The target was a bacterial PilZ domain-containing protein: MSNDNRRFTRIRFGVQAELTVNGEVYHVDQIINLSIGGCLLSLNEEFKTGSQCQVKIMMDPTNSELNIVIEGEIVRCEQRTVAVKFTAIDPDSLFHLRRVVLYNAPDTKLVEDEIQRHPGLV

The starting binder was a nanobody, numbered sequentially along its chain: DVQLQESGGGLVQAGGSLRLSCAASGSNSIILIMGWWRQAPGKEREFVARIFGGVIIALADSVKGRFTISIDSAENTLALQMNRLKPEDTAVYYCFALSPSDYWGQGTQVTVSS

Folding the sequences together gives this model.
């Protein structure tokens, strides 16, 4: 009855993200934590601390203009997790990142104060 | 685009339970954040619960231990199980989705009587 309508509509609850290190692209299993200053990724890989990287979060698979693209540095790798410190982000990606962080936090006033204290990563 | 429809609100006595549902529909979208916000009369809208990336749950301190949030991916629905309800939980409850725009439901009234 209603199931036929769902065949033409694709809603996915989750994350679709990539980590690029030394030109190689890795599929991220999960974003465990995300802030203005960094993220913790679920990924079964090991990288050297200090490696430069790029994190890409895809929010609409049909429109790459809606991606959040962030330059970063790998600061820790432990079993199944990779910690990334953000070092540079363009203004469009920063706008989207701020919205994600805003709605991800349980106290939006504290998040708004944090965003104001970190106006950019460059 | 994403469209959100809440259901399950109503009148309940203090100590009772309600289960809210939010059905999501629309075009090809990855919903990064799904959640519930509420607004009591004369107050600002406040956070209740959300799921990030389909798996990571956060709840407001005022509802921890009483409310549970979940997603049914097969039905494209978000649920909020509300137990041990208090009069201060009385509010309009709004379903929210981020993908990539902000999408809000029209809200469902929850009224908890003494």
């Amino acid at each position: 009855m209603s199931n036929d309508n769902r065949r033409f509509t694709r809603i996915r609850f989750g994350v679709q993200a990539e980590l690029t290190v030394n030109g190689e692209v890795y599929h991220v299993d999960q974003i465990i934590n995300l802030s203005i200053g960094g993220c913790l990724l679920s990924l079964n890989e090991e990288f050297k601390t200090g490696s430069q990287c790029q994190v890409k979060i895809m929010m609409d698979p049909t429109n790459s203009e809606l991606n959040i693209v962030i330059e970063g540095e790998i600061v820790r790798c432990e079993q199944r997790t990779v910690a990334v410190k953000f070092t540079a982000i363009d203004p469009d990606s920063l706008f989207h990142l701020r919205r994600v962080v805003l709605y991800n936090a349980p106290d939006t006033k504290l998040v708004e104060d944090e965003i104001q204290r970190h106006p950019g990563l460059v | 685009d994403v469209q959100l429809q809440e259901s399950g609100g109503g009148l309940v006595q203090a100590g009772g339970s309600l289960r809210l549902s939010c059905a999501a529909s629309g075009s090809n979208s990855i919903i990064l954040i799904m959640g519930w916000w509420r607004q009591a009369p004369g107050k600002e809208r406040e956070f209740v619960a959300r799921i990030f990336g389909g798996v990571i749950i956060a709840l407001a301190d005022s509802v921890k231990g009483r409310f549970t949030i979940s997603i049914d991916s097969a039905e494209n629905t978000l649920a909020l199980q509300m137990n041990r309800l208090k009069p201060e939980d009385t509010a309009v409850y709004y379903c929210f989705a981020l993908s990539p725009s902000d999408y809000w439901g029209q809200g469902t009234q929850v009224t908890v009587s003494s």

All structures and binding changes described here were computational predictions, not experimental observations.

The first binder mutant, L32K, underperformed the starting design in silico. Leucine in this CDR1 position had rested against target V15 and V100, whereas the mutant could not be placed reliably. A charged side chain probably suited those hydrophobic neighbors poorly.

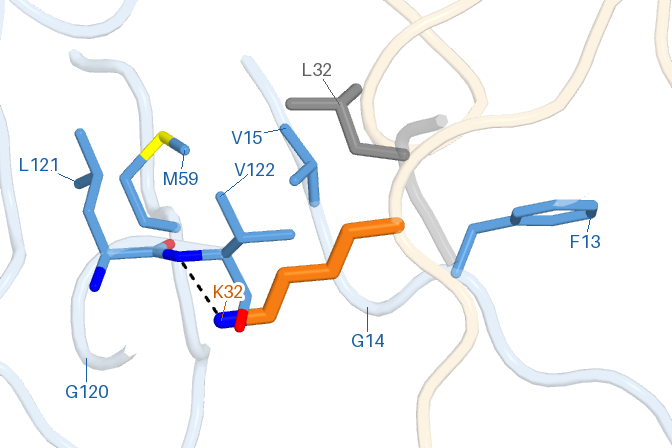
L32K is shown with target F13, V15 and M59, with the old side chain gray, the new one orange and target residues blue. These views use one predicted model apiece and draw its polar contacts as dashes; the text follows the consensus of the predictions, so the two can differ.

N28S+I30Y, also in CDR1, was predicted to boost binding and became the incumbent, the design on which further mutations were made. Serine largely withdrew from target R10, while tyrosine kept position 30 against target P61 and exchanged target Q16 for R12. Binder F52 also took over contacts with target V15 and V100 from binder L32. An aromatic ring can lie well against proline and arginine, but neither mutation was tested alone.

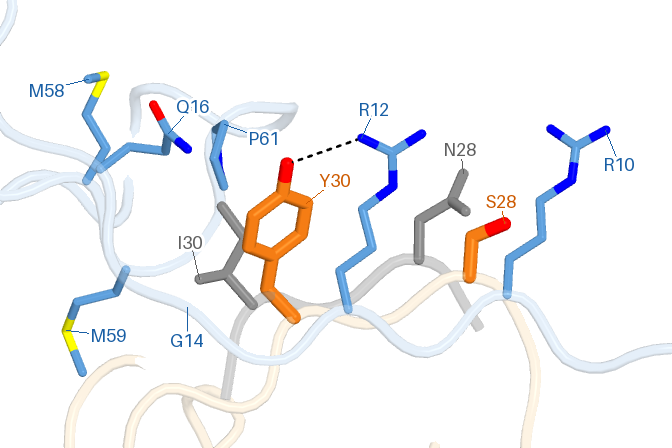
N28S+I30Y is shown with target R10, R12, Q16 and P61.

S28T+S29G was expected to hurt relative to the new incumbent. Binder position 29 lost its backbone hydrogen bond to target R12, and the loop shifted toward target M59 through T62. Glycine's flexibility may have encouraged the shift, which a new backbone bond between binder Y30 and target M59 apparently did not offset.

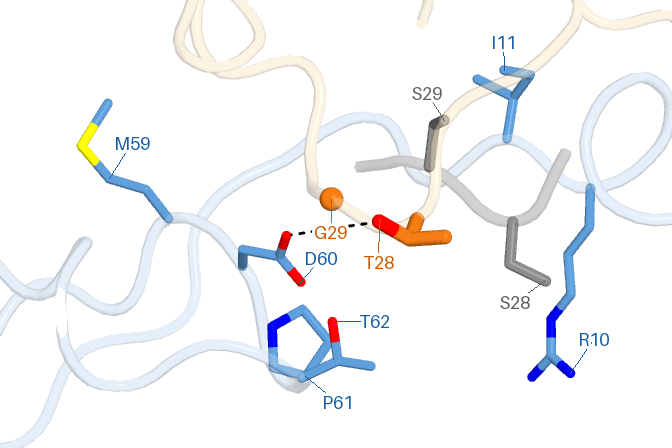
S28T+S29G appears with target M59, D60, P61 and T62.

S29R+R50S was predicted to diminish binding sharply. Position 29 kept its backbone bond to target R12. In CDR2, R50 had both lain against and hydrogen-bonded to target N104; serine made hydrogen bonds to target Y103 and N104 but lost the packing. The long side chain may have mattered, although S29R could have shared the blame.

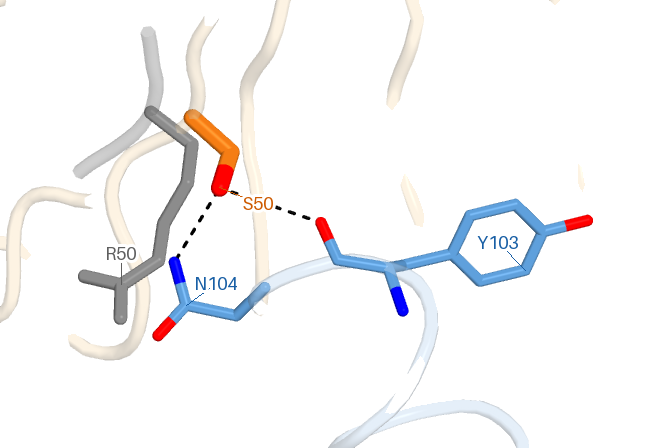
R50S is shown with target Y103 and N104.

L32D+F52H underperformed badly in silico, yielding no dependable binding orientation. Binder L32 had contacted target M59, and binder F52 had nestled among target V15, I31, V100 and N104. A charge and a more polar ring were probably poor matches for this largely nonpolar patch.

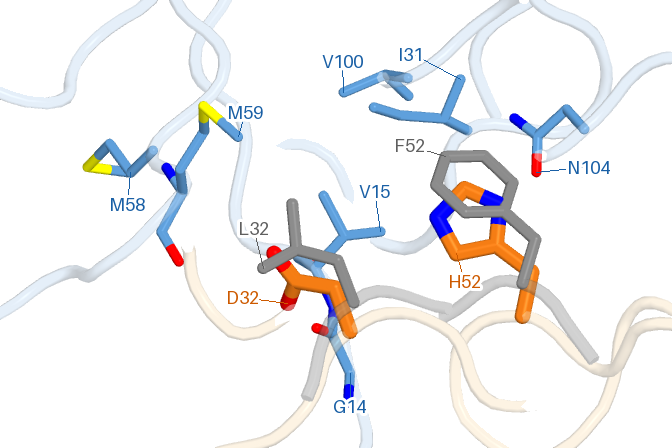
L32D+F52H is laid onto the earlier design's pose, with target V15, I31, M59, V100 and N104.

In CDR3, S101D was expected to hurt. Serine had only grazed target R99, and aspartate did the same, forming no salt bridge despite its opposite charge. The contacts did not explain the decline.

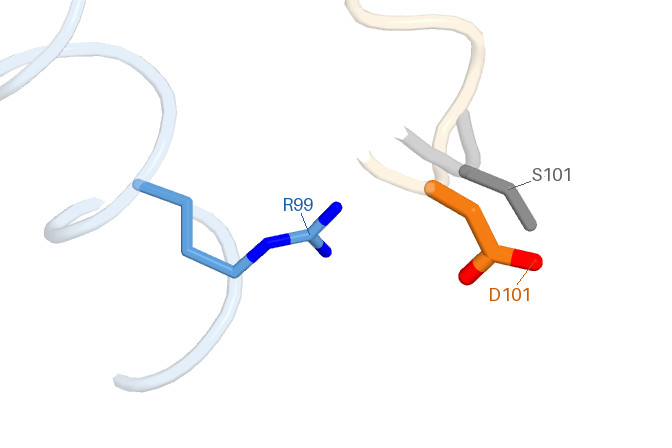
S101D appears beside target R99.

I31Y underperformed the incumbent in silico. Like isoleucine, the CDR1 tyrosine lay against target I11 and F13 and made backbone bonds to target R12 and G14. Binder L32 regained target V15 while binder N76 lost target F13, an exchange that gave no clear reason for the result.

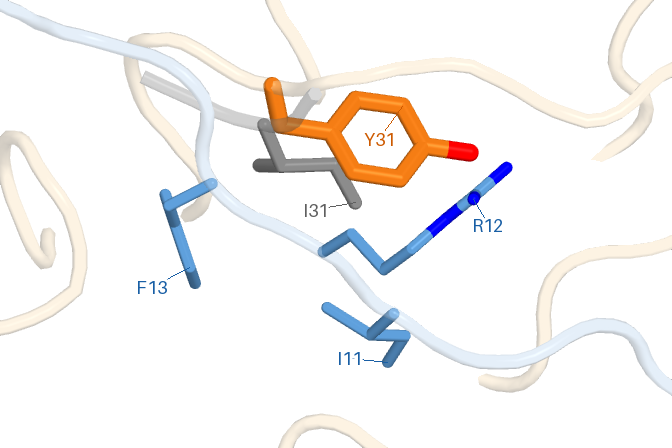
I31Y is shown with target I11, R12 and F13.

G26P was predicted to diminish binding greatly. The backbone of this CDR1 glycine had hydrogen-bonded to target T9, and the mutant had no trustworthy placement. Proline restricts backbone shape and lacks an amide hydrogen, either of which could have disrupted the loop.

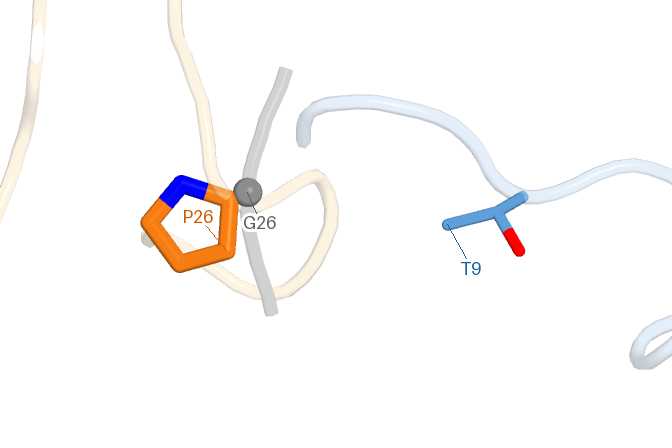
G26P appears beside target T9.

With S101A, the design underperformed in silico. Alanine remained at the fringe of target R99, while binder F52 lost contact with target V100. Since aspartate had also fallen short, serine may have helped shape CDR3 despite making little direct contact.

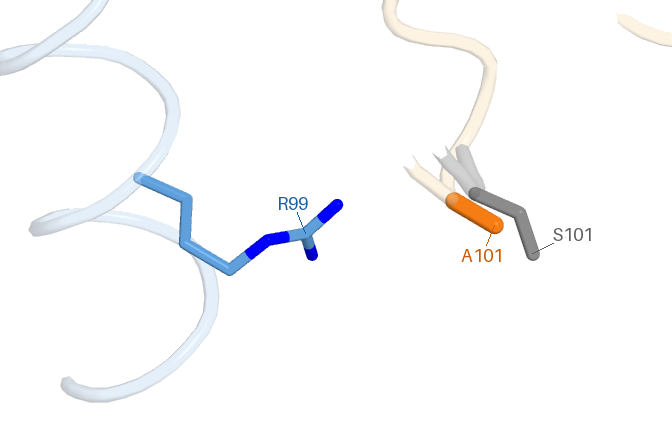
S101A is shown with target R99.

I31Y+L32V outperformed the incumbent in silico, and both mutations were carried forward. Tyrosine preserved the contacts of position 31, while valine reached target V15, M59 and V100, where leucine had engaged only M59. In the binder framework, A23 gained contact with target F8, and A24 formed hydrogen bonds to target T9. Because I31Y alone had fallen short of the same incumbent, L32V made the difference in this pairing, perhaps because its shorter side chain let the loop settle closer.

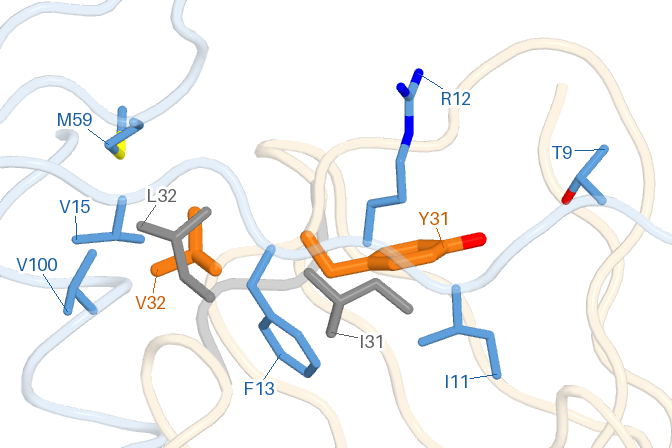
I31Y+L32V appears with target T9, I11, F13, V15, M59 and V100.

Y30F+F52Y was expected to hurt severely, and no convincing complex emerged. Binder Y30 had touched target R12, G14, D60 and P61, while binder F52 had occupied the patch around target V15 and V100. Removing a hydroxyl from partly polar surroundings or adding one to a nonpolar site could each have been costly.

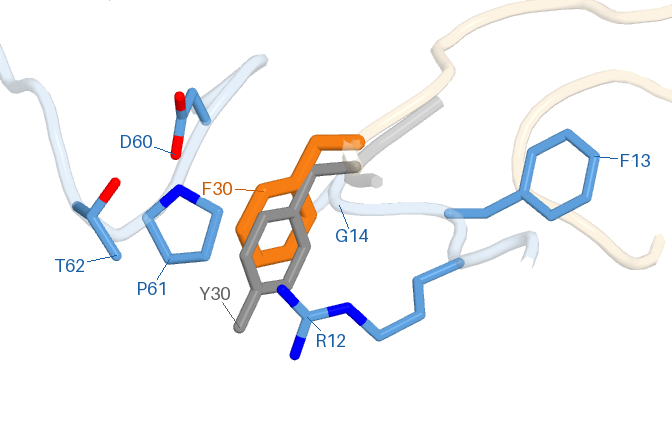
Y30F is shown with target R12, G14, D60 and P61.

The CDR2 mutant F52S+V55T underperformed by a wide margin in silico and could not be positioned with confidence. Serine removed the ring that had met target V15, I31, V100 and N104, while threonine replaced a similarly shaped valine against target Q30. Losing the ring seemed the likelier cause, though it was not isolated.

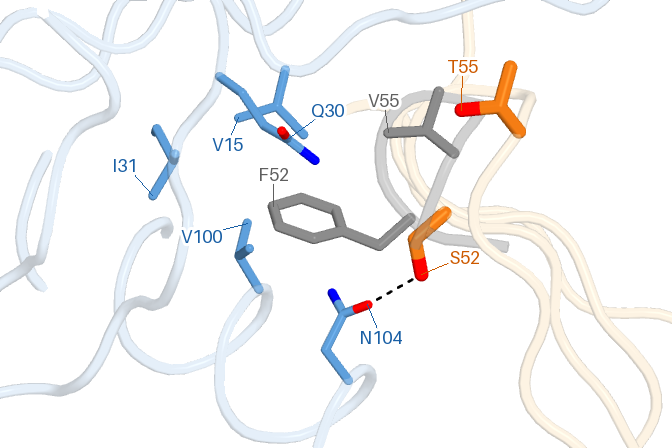
F52S+V55T appears with target V15, Q30, I31, V100 and N104.

Y31L+I33Y was predicted to diminish binding steeply, leaving the binder's orientation uncertain. Binder Y31 had leaned on target I11 and F13, and binder I33 on target V100, Y103 and N104. Tyrosine may have been too bulky against that helix, although the leucine could also have contributed.

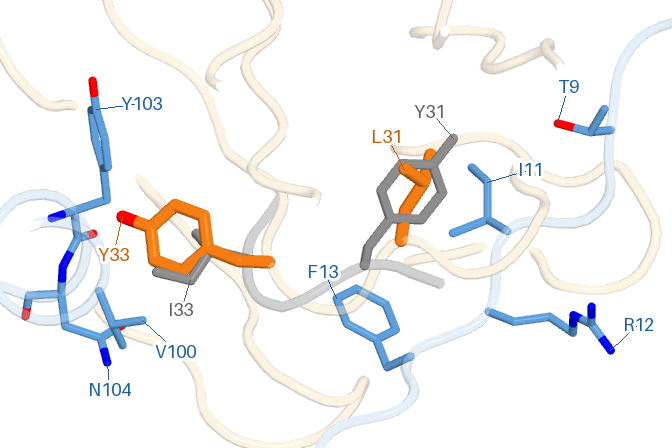
Y31L+I33Y is laid onto the earlier design's pose, with target I11, F13, V100, Y103 and N104.

G53I+D102Y was expected to hurt substantially and gave no reliable complex. In CDR3, D102 had formed a salt bridge with target R99 and a hydrogen bond to target Y103. In CDR2, G53 had merely brushed target F13 and V15. Losing the charge, crowding the glycine site, or both might have been responsible.

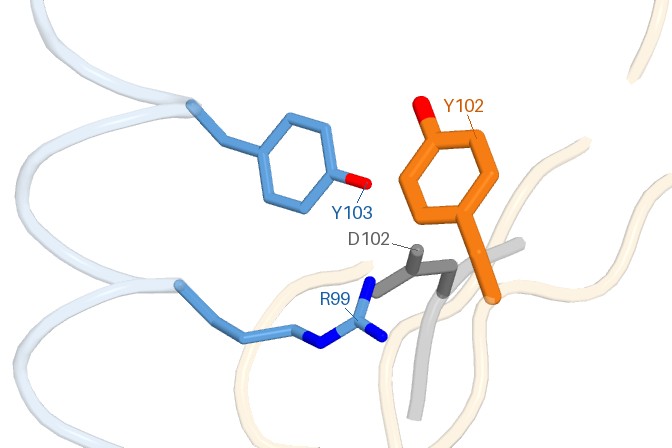
D102Y is shown with target R99 and Y103.

I56N was predicted to boost binding, and this mutant became the incumbent. The CDR2 isoleucine had only skimmed target Q30, I31, I32 and D107, whereas asparagine hydrogen-bonded to the backbone of target I31 and I32. Its amide probably suited the available backbone groups of that strand, despite their hydrophobic side chains. Binder F47 also gained contact with target A105.

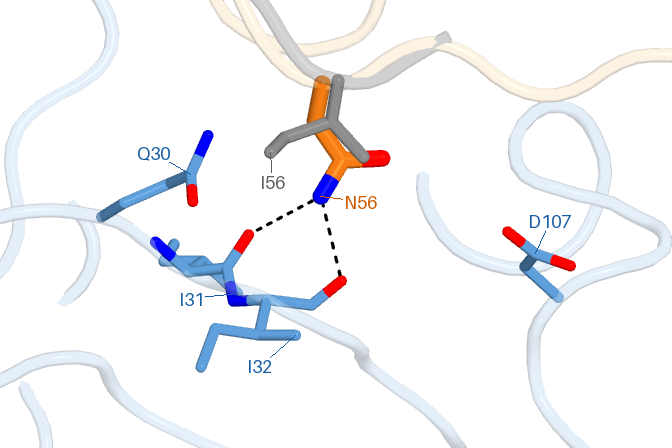
I56N appears with target Q30, I31, I32 and D107.

N56D+L98S underperformed heavily in silico, with no credible placement. Aspartate lacked the hydrogen-bond donor that binder N56 could offer the backbone of target I31 and I32. In CDR3, serine removed a leucine seated against target R99, V100 and Y103. Either loss could have explained the result.

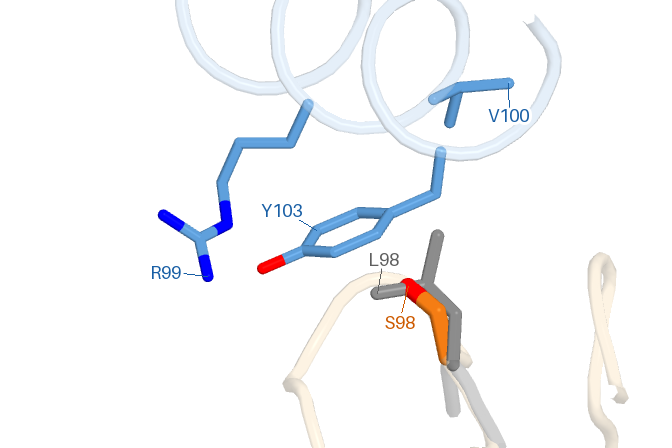
L98S is shown with target R99, V100 and Y103.

A58I+F96Y was predicted to diminish binding markedly. In CDR2, isoleucine met target P106 more fully than alanine had. In CDR3, position 96 stayed against target Y103, which binder W104 now touched too. However, binder D102 lost its hydrogen bond and packing with target Y103, and binder V55 lost target Q30. The added bulk may have displaced more valuable interactions than it created.

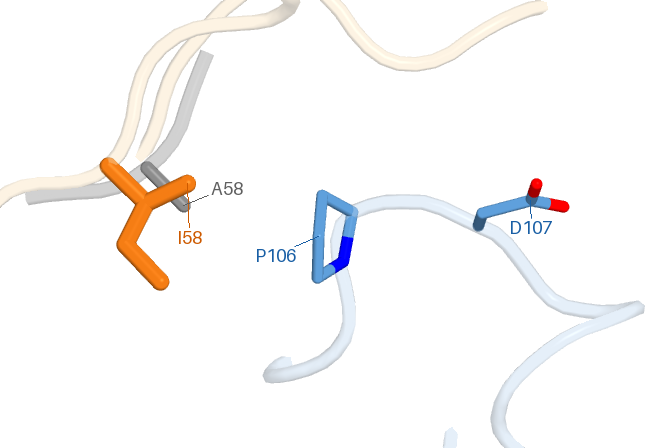
A58I appears with target P106 and D107.

The best design overall carried N28S+I30Y+I31Y+L32V+I56N. It far outperformed the starting nanobody in silico and had a confidently predicted interface.

Its sequence was: DVQLQESGGGLVQAGGSLRLSCAASGSSSYYVIMGWWRQAPGKEREFVARIFGGVNIALADSVKGRFTISIDSAENTLALQMNRLKPEDTAVYYCFALSPSDYWGQGTQVTVSS

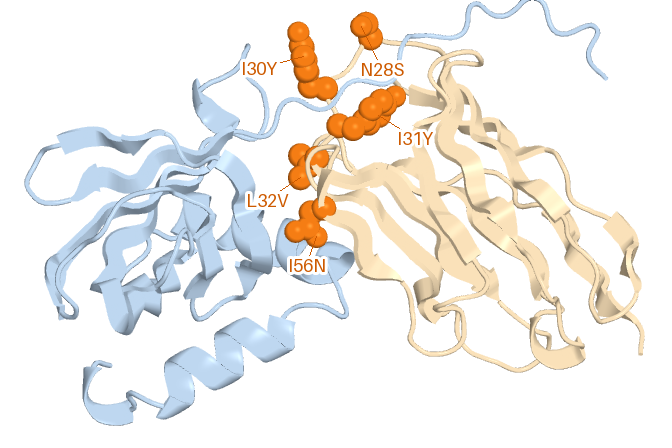
The whole final complex is shown with the target pale blue, the binder pale orange and the side chains that differ from the start as orange spheres.

The predictions favored a binder that combined backbone hydrogen bonds with closely fitted nonpolar side chains. Binder A24 and Y31 paired with the target backbone at T9 and R12, while binder Y30 lay against target R12 and P61. The patch around target V15, M59 and V100 was best served by a compact valine at binder position 32, alongside Y31, and by phenylalanine at 52. Binder I33, F96 and L98 supplied hydrophobic contact with the helix bearing target Y103.

Around this center, the favored polar residues had specific partners: binder R50 with target N104, binder D102 with target R99 and Y103, and a neutral amide at binder position 56 with the backbone of target I31 and I32. In the binder, the predictions argued against charge at 32, proline at 26, and aspartate or alanine at 101. Every mutant that replaced R50, F52, I33, F96, L98 or D102 also fared much worse, making these sensible residues to preserve, although each was only ever changed together with another position.